Q: How does a nanobody grip a mostly helical site where greasy side chains lie among amides and charges? The target is a HEPN domain-containing protein from the TACK group.

Target: MEARQVDGGFIINFPGDLQYNYFGVFGISLPISVSRDQLIKILDFLRGQFRIQLINADSIISWRHVASAALKALRSFKYGRNIAHSIEMELLLYCSGKRQIKDALKISGLSEFVKDFVLVVFGSSEFDIHNGLRCFLDLCSGAKLNLDVLSNRSMDHFKRLIELFNVVEDELKSVSKRGLSAWDALEYILIERGCALEVYK

Starting nanobody: EVQLVESGGGVVQPGGSLRLSCVASRITVSSNIMAWYRQTPGNQRDWLATILINGSTAYADSVKGRFTVSRDNAKNTVYLQMNSLRPEDTALYYCRDSRYGYWGQGTLVTVSS

Predicted structure:
């Protein structure tokens, strides 16, 4: 896959025979938190045209974590192995490493009041990605692009990821012995859980 | 080359109505997401209304209930019906093709007593 950094995020091209060859991942911040219900109403409207999803920022370590999950969701649909009825919901299974949608939502779904989140769009062209983003920013008053949502390297965020994904010390130690930093080791673990789900679900 | 031409702006009293038109060429309005924006001097363009390909519409809170977006596929035209106009609606109004990102030149609406 080829990735290009843009304002607030990345546009990824997945070559091959896939339903969508373009994927956008964007960090979004609000000046004042909004309710999950407000965001769900926006998504319901936009899903009439776009394959679009919001992801809890606390559950995301990197754009690569999300892009890996997107590719697995695309392959799941291509080969008829999808659990969810929509690709944007299937994405959450691979982001979370969970086999059931309700469990995936507990990890990757939005909290009741939201300030930071990740916006994703699947598309047939880069124009589809930019249009999905533009429409979302139009409808979600006060929302601003914020790349830092995708690259939060605070210790608090690291601890939240460890707790949220139930990552144990031995798991980190095993991967870190490959010469990876703690952050790279954690990223590897979260991506590998999506790989395991793809093989065994 | 894609062209979007807005028209129908003018001077109107508060409480009045105007209908703006956006005539498109080289794209089909029924096959594209179309939107209306407005801009006041010194400010960024504000989103007002969107019409999706399936015909569903959404509006900014500031204009909801007063403005209506629609299209006429035979004329390849998008409309913005503006009712109950207020002085704060004074702005340059633009239509935009959201799929390809094309803009029109704008049409001026002035609401003054």
């Amino acid at each position: 896959m080829e990735a290009r950094q843009v304002d607030g995020g990345f546009i990824i091209n997945f070559p091959g025979d896939l339903q969508y060859n373009y994927f956008g991942v964007f960090g979004i911040s609000l000046p004042i938190s909004v309710s999950r219900d407000q965001l769900i109403k926006i998504l319901d409207f936009l899903r009439g045209q776009f394959r679009i999803q919001l992801i809890n920022a606390d559950s995301i370590i990197s754009w690569r974590h999300v892009a890996s999950a997107a590719l697995k969701a695309l392959r799941s649909f291509k080969y008829g192995r999808n659990i969810a009825h929509s690709i944007e919901m299937e994405l959450l299974l691979y982001c979370s490493g969970k086999r059931q949608i309700k469990d995936a939502l507990k990890i990757s779904g939005l909290s009741e009041f939201v300030k930071d989140f990740v916006l994703v769009v699947f598309g047939s062209s880069e124009f589809d990605i930019h249009n999905g983003l533009r429409c979302f920013l139009d409808l979600c008053s006060g929302a601003k692009l914020n790349l830092d949502v995708l690259s939060n390297r605070s210790m608090d965020h690291f601890k939240r990821l460890i707790e949220l994904f139930n990552v144990v010390e031995d798991e980190l130690k095993s991967v870190s012995k490959r010469g990876l930093s703690a952050w790279d080791a954690l990223e590897y673990i979260l991506i590998e859980r999506g790989c395991a789900l793809e093989v065994y679900k | 080359e894609v062209q979007l031409v807005e028209s129908g702006g003018g001077v109107v009293q508060p409480g009045g109505s105007l209908r703006l038109s956006c005539v498109a060429s080289r794209i089909t309005v029924s096959s594209n997401i179309m939107a209306w924006y407005r801009q006041t001097p010194g400010n960024q363009r504000d989103w007002l209304a969107t019409i999706l390909i399936n015909g569903s519409t959404a509006y900014a809170d500031s204009v909801k209930g007063r403005f209506t977006v629609s299209r006429d596929n035979a004329k390849n035209t998008v409309y913005l019906q503006m009712n109950s106009l207020r002085p704060e609606d004074t702005a340059l109004y633009y239509c935009r093709d959201s799929r390809y990102g094309y803009w029109g030149q704008g049409t001026l609406v002035t609401v003054s007593s």

A: It must cover the greasy parts while leaving polar groups partnered or in water. All structures and effects on binding here are computed, not measured. Numbering is sequential along each chain, not an antibody scheme. Each variant alters the template, the best binder so far.

Q: What is the expected effect of I33L with R99L?

A: Ile33 in CDR1 rests against target Gln49, Phe50 and Cys135; Arg99 in CDR3 grazes target Phe127 and Asn131. The pair is expected to diminish binding greatly. No reliable pose emerges, and neither swap can be singled out.

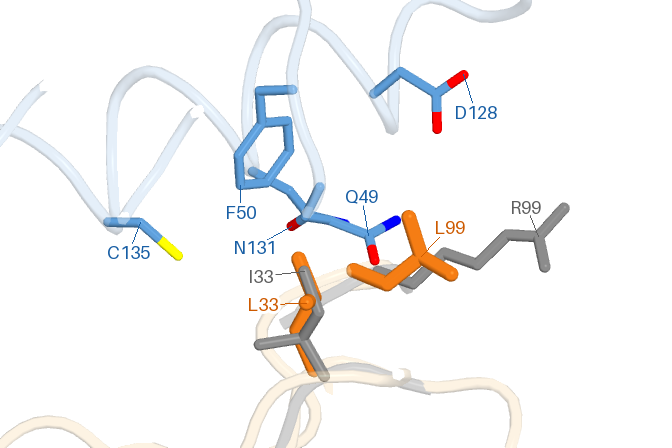
I33L and R99L near target Gln49, Phe50 and Asn131, with old side chains gray, new ones orange and target residues blue. Here and below, any dashes link polar atoms that lie close in one sampled model; only those that persist from model to model count as bonds in the text.

Q: Does R96V with R99Y keep, gain or lose binding?

A: Binder Arg96 sits near the like charge of target Arg134, while Arg99 is peripheral. It is likely to lose much of its binding. The placement is uncertain, so any benefit from easing repulsion goes unseen.

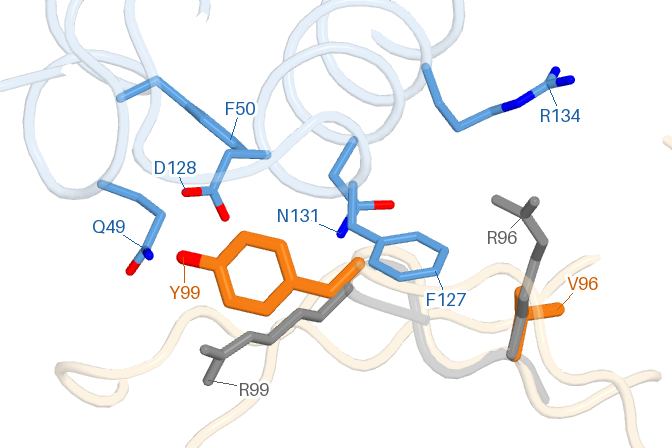
R96V and R99Y near target Asn131 and Arg134.

Q: Is S56M with R99K tighter or looser?

A: Ser56 in CDR2 meets target Phe45, and binder Arg99 again only grazes the site. Much looser, by prediction, with no dependable pose, even though lysine keeps the charge.

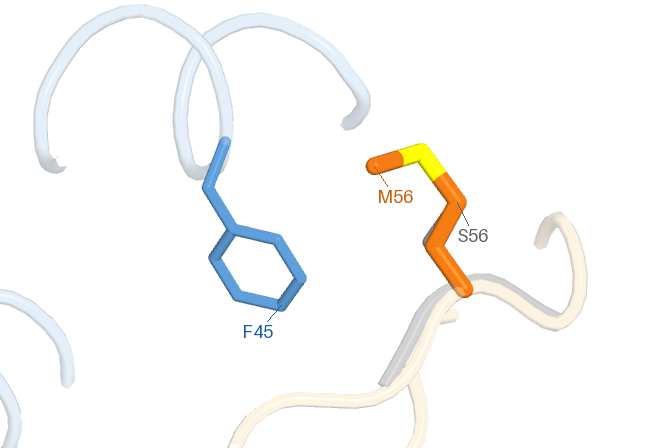
S56M beside target Phe45.

Q: Does I53R with S56W help or harm?

A: Binder Ile53 leans on target Gln49, and Ser56 on target Phe45. It harms predicted binding severely. No clear pose results; two larger side chains may crowd CDR2.

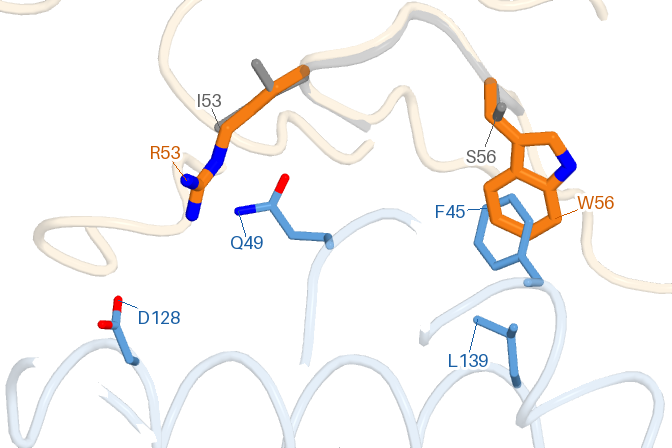
I53R and S56W near target Phe45 and Gln49.

Q: Say we make T57S and S98Y. Gain, loss or no real change?

A: Binder Thr57 brushes target Phe45, and Ser98 brushes target Asn131. A predicted gain, making this the template. Ser57 has no steady contact, but Tyr98 lies against target Arg134 and Cys135 and hydrogen-bonds to Asp138. A ring with a polar tip plausibly suits this mixed surface, though neither swap is isolated.

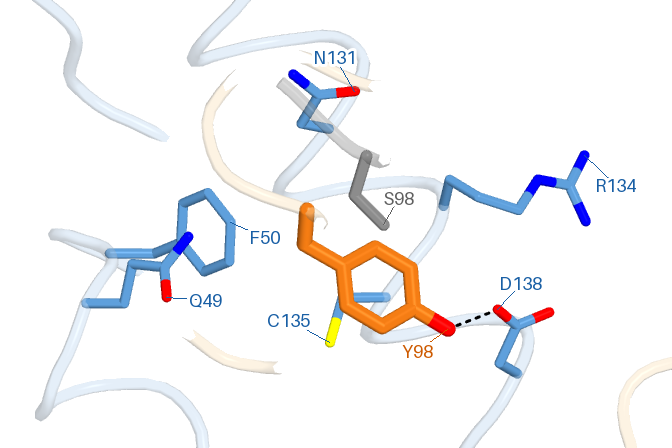
S98Y with target Arg134, Cys135 and Asp138.

Q: What should A58K with Y98P do?

A: Binder Ala58 touches target Leu139, and Tyr98 holds those new contacts. Binding is expected to fall sharply, with no trustworthy pose. Proline lacks the aromatic ring and hydroxyl, and lysine may put charge against a greasy patch.

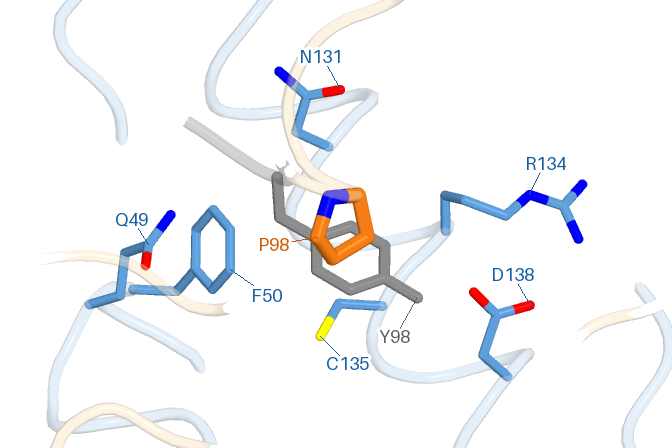
Y98P near target Arg134, Cys135 and Asp138.

Q: Does R99V alone keep, gain or lose binding?

A: Binder Arg99 only skims target Asn131. A large loss is likely, and the pose is unresolved. So slight a contact does not explain it.

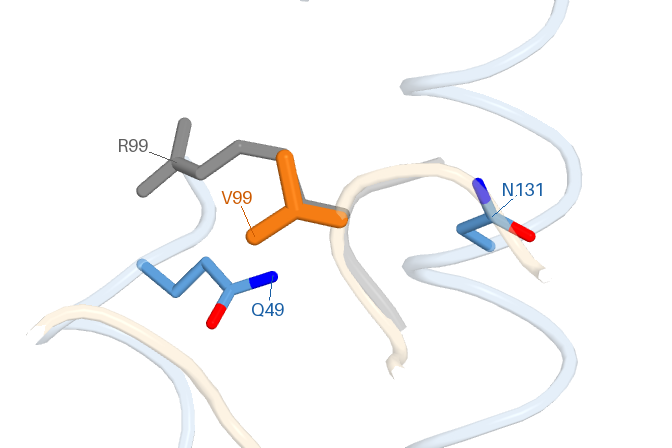
R99V near target Gln49 and Asn131.

Q: Tighter or looser with S31G and I53W?

A: Binder Ser31 has no lasting contact; Ile53 rests on target Gln49. Far looser in the model, without a settled pose. Tryptophan may be too bulky here.

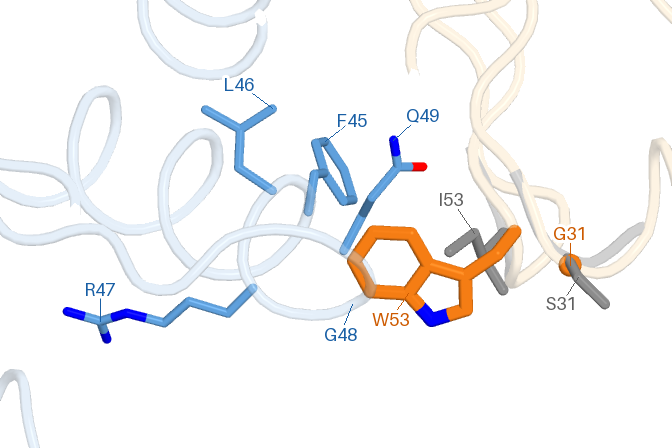
S31G and I53W near target Gly48 and Gln49.

Q: Does S31G with I33G help or harm?

A: Binder Ser31 is free of the target, while Ile33 covers target Gln49, Phe50 and Cys135. It is predicted to help, and both swaps enter the template. Gly31 stays unengaged, but the Gly33 backbone hydrogen-bonds to target Gln49. Binder Thr50, Asn54 and Arg96 now meet target Phe45, Gly48 and Arg134, respectively. Shedding bulk may let the surfaces settle closer.

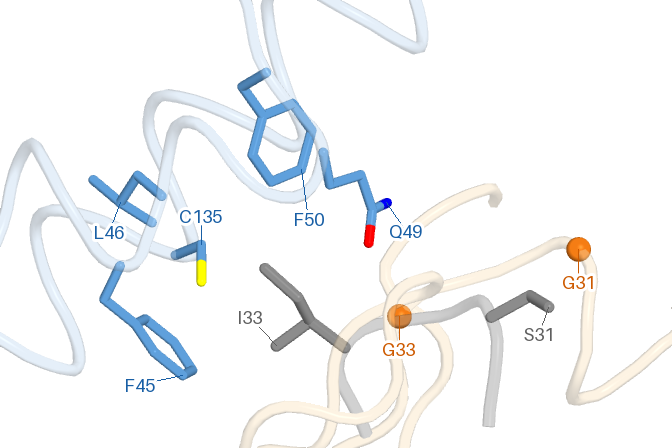
S31G and I33G with target Gln49, Phe50 and Cys135.

Q: Suppose N54D and Y98E. Gain, loss or no change?

A: Binder Asn54 touches target Gly48. Tyr98 lies along target Asn131, Arg134 and Cys135, hydrogen-bonding to Asp138 and, through backbone, to Asn131. A heavy predicted loss, with no reliable pose. Glutamate may repel target Asp138, and burying either new acid could be costly.

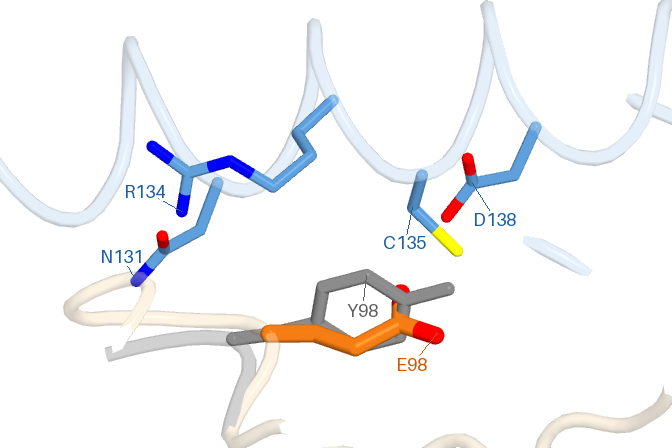
Y98E near target Arg134 and Asp138.

Q: What is expected of S57T with Y98Q?

A: Binder Ser57 grazes target Phe45, and Tyr98 has the same partners. Binding is expected to diminish greatly, leaving the pose uncertain. Since threonine merely restores the starting residue, the missing ring is the likelier cause.

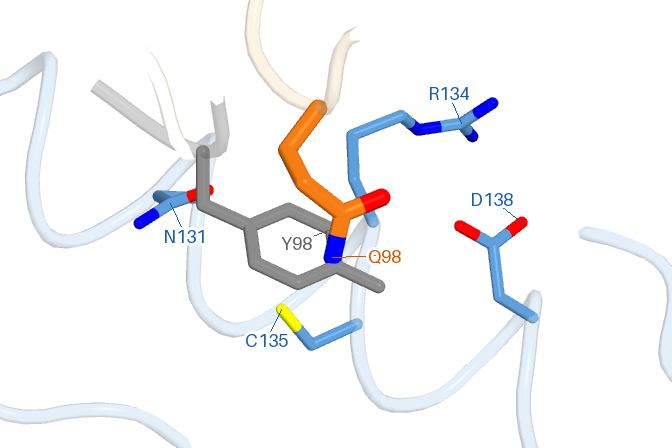
Y98Q with target Asn131, Cys135 and Asp138.

Q: Does Y98W keep, gain or lose binding?

A: Binder Tyr98 spans the target helix from Asn131 to Asp138. The variant is likely to gain binding, and becomes the template. The pose shifts: Trp98 contacts target Phe45, Leu46, Gln49, Phe50, Cys135 and Leu139, keeping the backbone bond to Asn131. Binder Leu52 trades target Gln49 for Gly48, Arg96 hydrogen-bonds to target Asn131, and Ile53 lets go of target Gln49. Burying the larger ring among hydrophobic residues probably outweighs losing tyrosine's bond to Asp138.

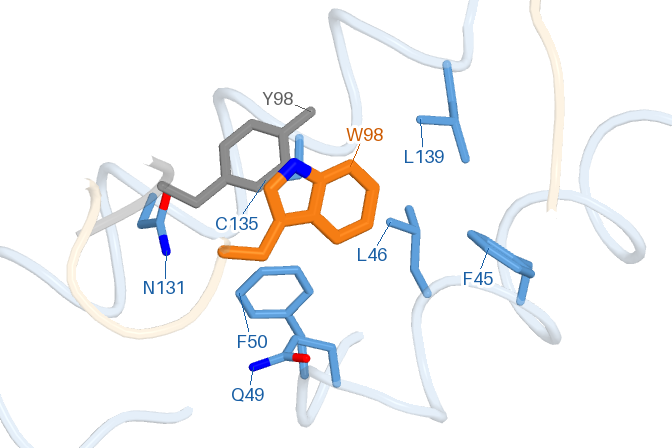
Y98W among target Phe45, Leu46, Phe50 and Leu139.

Q: Is L52H tighter or looser?

A: Binder Leu52 sits against target Phe45 and Gly48. Much looser, as computed, with no clear placement. Polar histidine probably matches this nonpolar spot poorly.

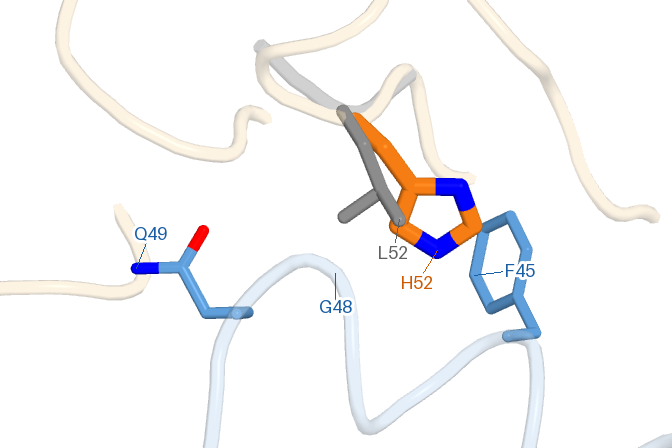
L52H near target Phe45 and Gly48.

Q: Does G33L help or harm?

A: Binder Gly33 makes its backbone bond to target Gln49. The swap harms predicted binding badly. Leu33 reaches target Phe50 and Cys135 in a shifted pose, and binder Ile53 and Ala58 regain target Gln49 and Leu139. However, binder Thr50, Leu52 and Arg96 lose target Phe45, Gly48 and Asn131, respectively. The side chain seems to prop the binder out of its better fit.

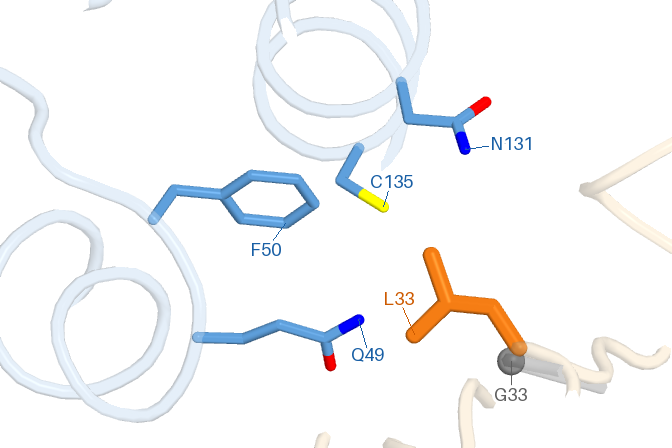
G33L with target Phe50 and Cys135, the old binder laid onto the new pose.

Q: Say we combine G33L and T50I. Gain, loss or no change?

A: Binder Gly33 bonds to target Gln49, and Thr50 touches target Phe45. A large predicted loss, without a dependable pose. Leucine alone already costs much, so isoleucine's share is unknown.

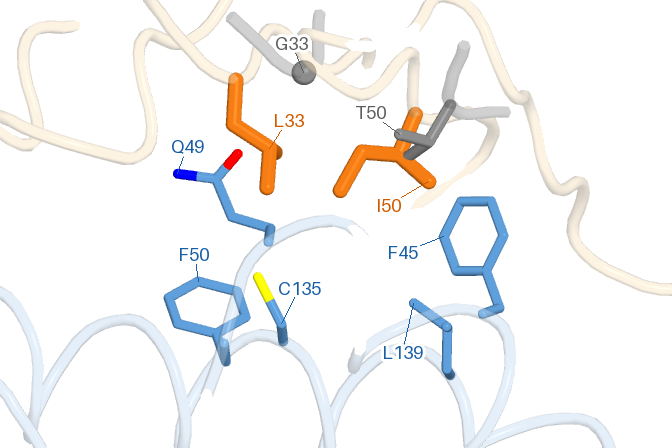
G33L and T50I with target Phe45, Gln49 and Phe50.

Q: What effect should L52F with W98Q have?

A: Binder Leu52 meets target Phe45 and Gly48, while Trp98 fills the hydrophobic patch. Binding is expected to drop steeply, and no firm pose appears. Glutamine presumably cannot replace the buried ring, though phenylalanine may also fit poorly.

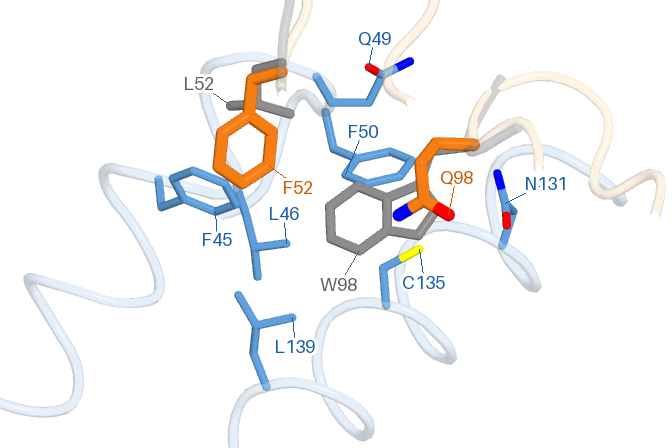
L52F and W98Q near target Phe45, Phe50 and Leu139.

Q: Does G33Y with S57I keep, gain or lose binding?

A: Binder Gly33 bonds to target Gln49; Ser57 skims target Phe45. It is likely to lose a great deal. Ile57 remains marginal, while Tyr33 covers target Gln49, Phe50 and Cys135. The pose moves, bringing binder Ile53 onto target Gln49 and Ser56 onto target Phe45. Meanwhile binder Trp98 loses target Phe45 and Leu46, and Arg96 its bond to target Asn131. The two rings may compete for space.

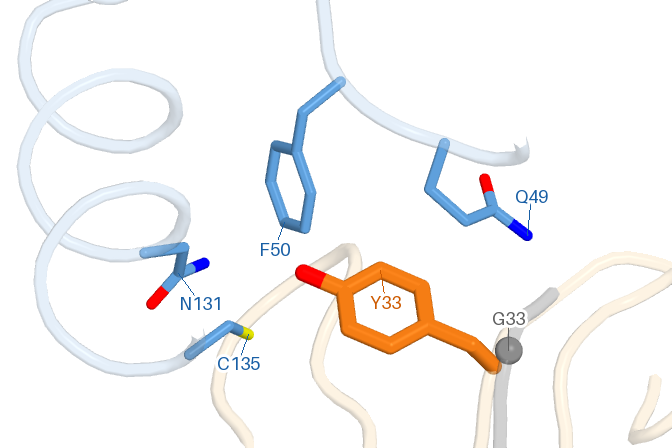
G33Y with target Gln49, Phe50 and Cys135.

Q: Which design comes out best?

A: The one carrying S31G, I33G, T57S and S98W, predicted to bind far better than the start, with a confidently modelled interface.

Its sequence: EVQLVESGGGVVQPGGSLRLSCVASRITVSGNGMAWYRQTPGNQRDWLATILINGSSAYADSVKGRFTVSRDNAKNTVYLQMNSLRPEDTALYYCRDWRYGYWGQGTLVTVSS

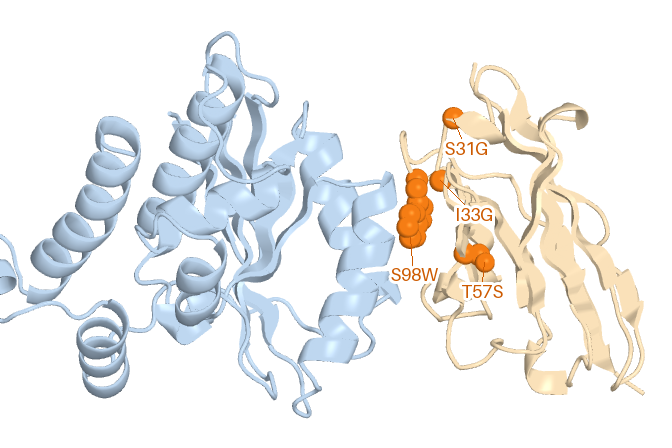
The final complex, with the target pale blue, the binder pale orange and side chains differing from the start as orange spheres.

Q: What does this target want from a binder?

A: The predictions favor a large aromatic at binder position 98, best tryptophan, against target Phe45, Leu46, Phe50, Cys135 and Leu139. Glycine at 33 appears to leave it room while bonding to target Gln49. Binder Thr50, Leu52 and Ala58 cover target Phe45 with modest side chains. Framework Tyr37 and Trp47 meet target Asp138, and binder Arg96 bonds to target Asn131.

They disfavor bulk at 33, histidine at 52, and variants with glutamate, glutamine or proline at 98. They also favor keeping binder Arg99, although its contacts do not show why.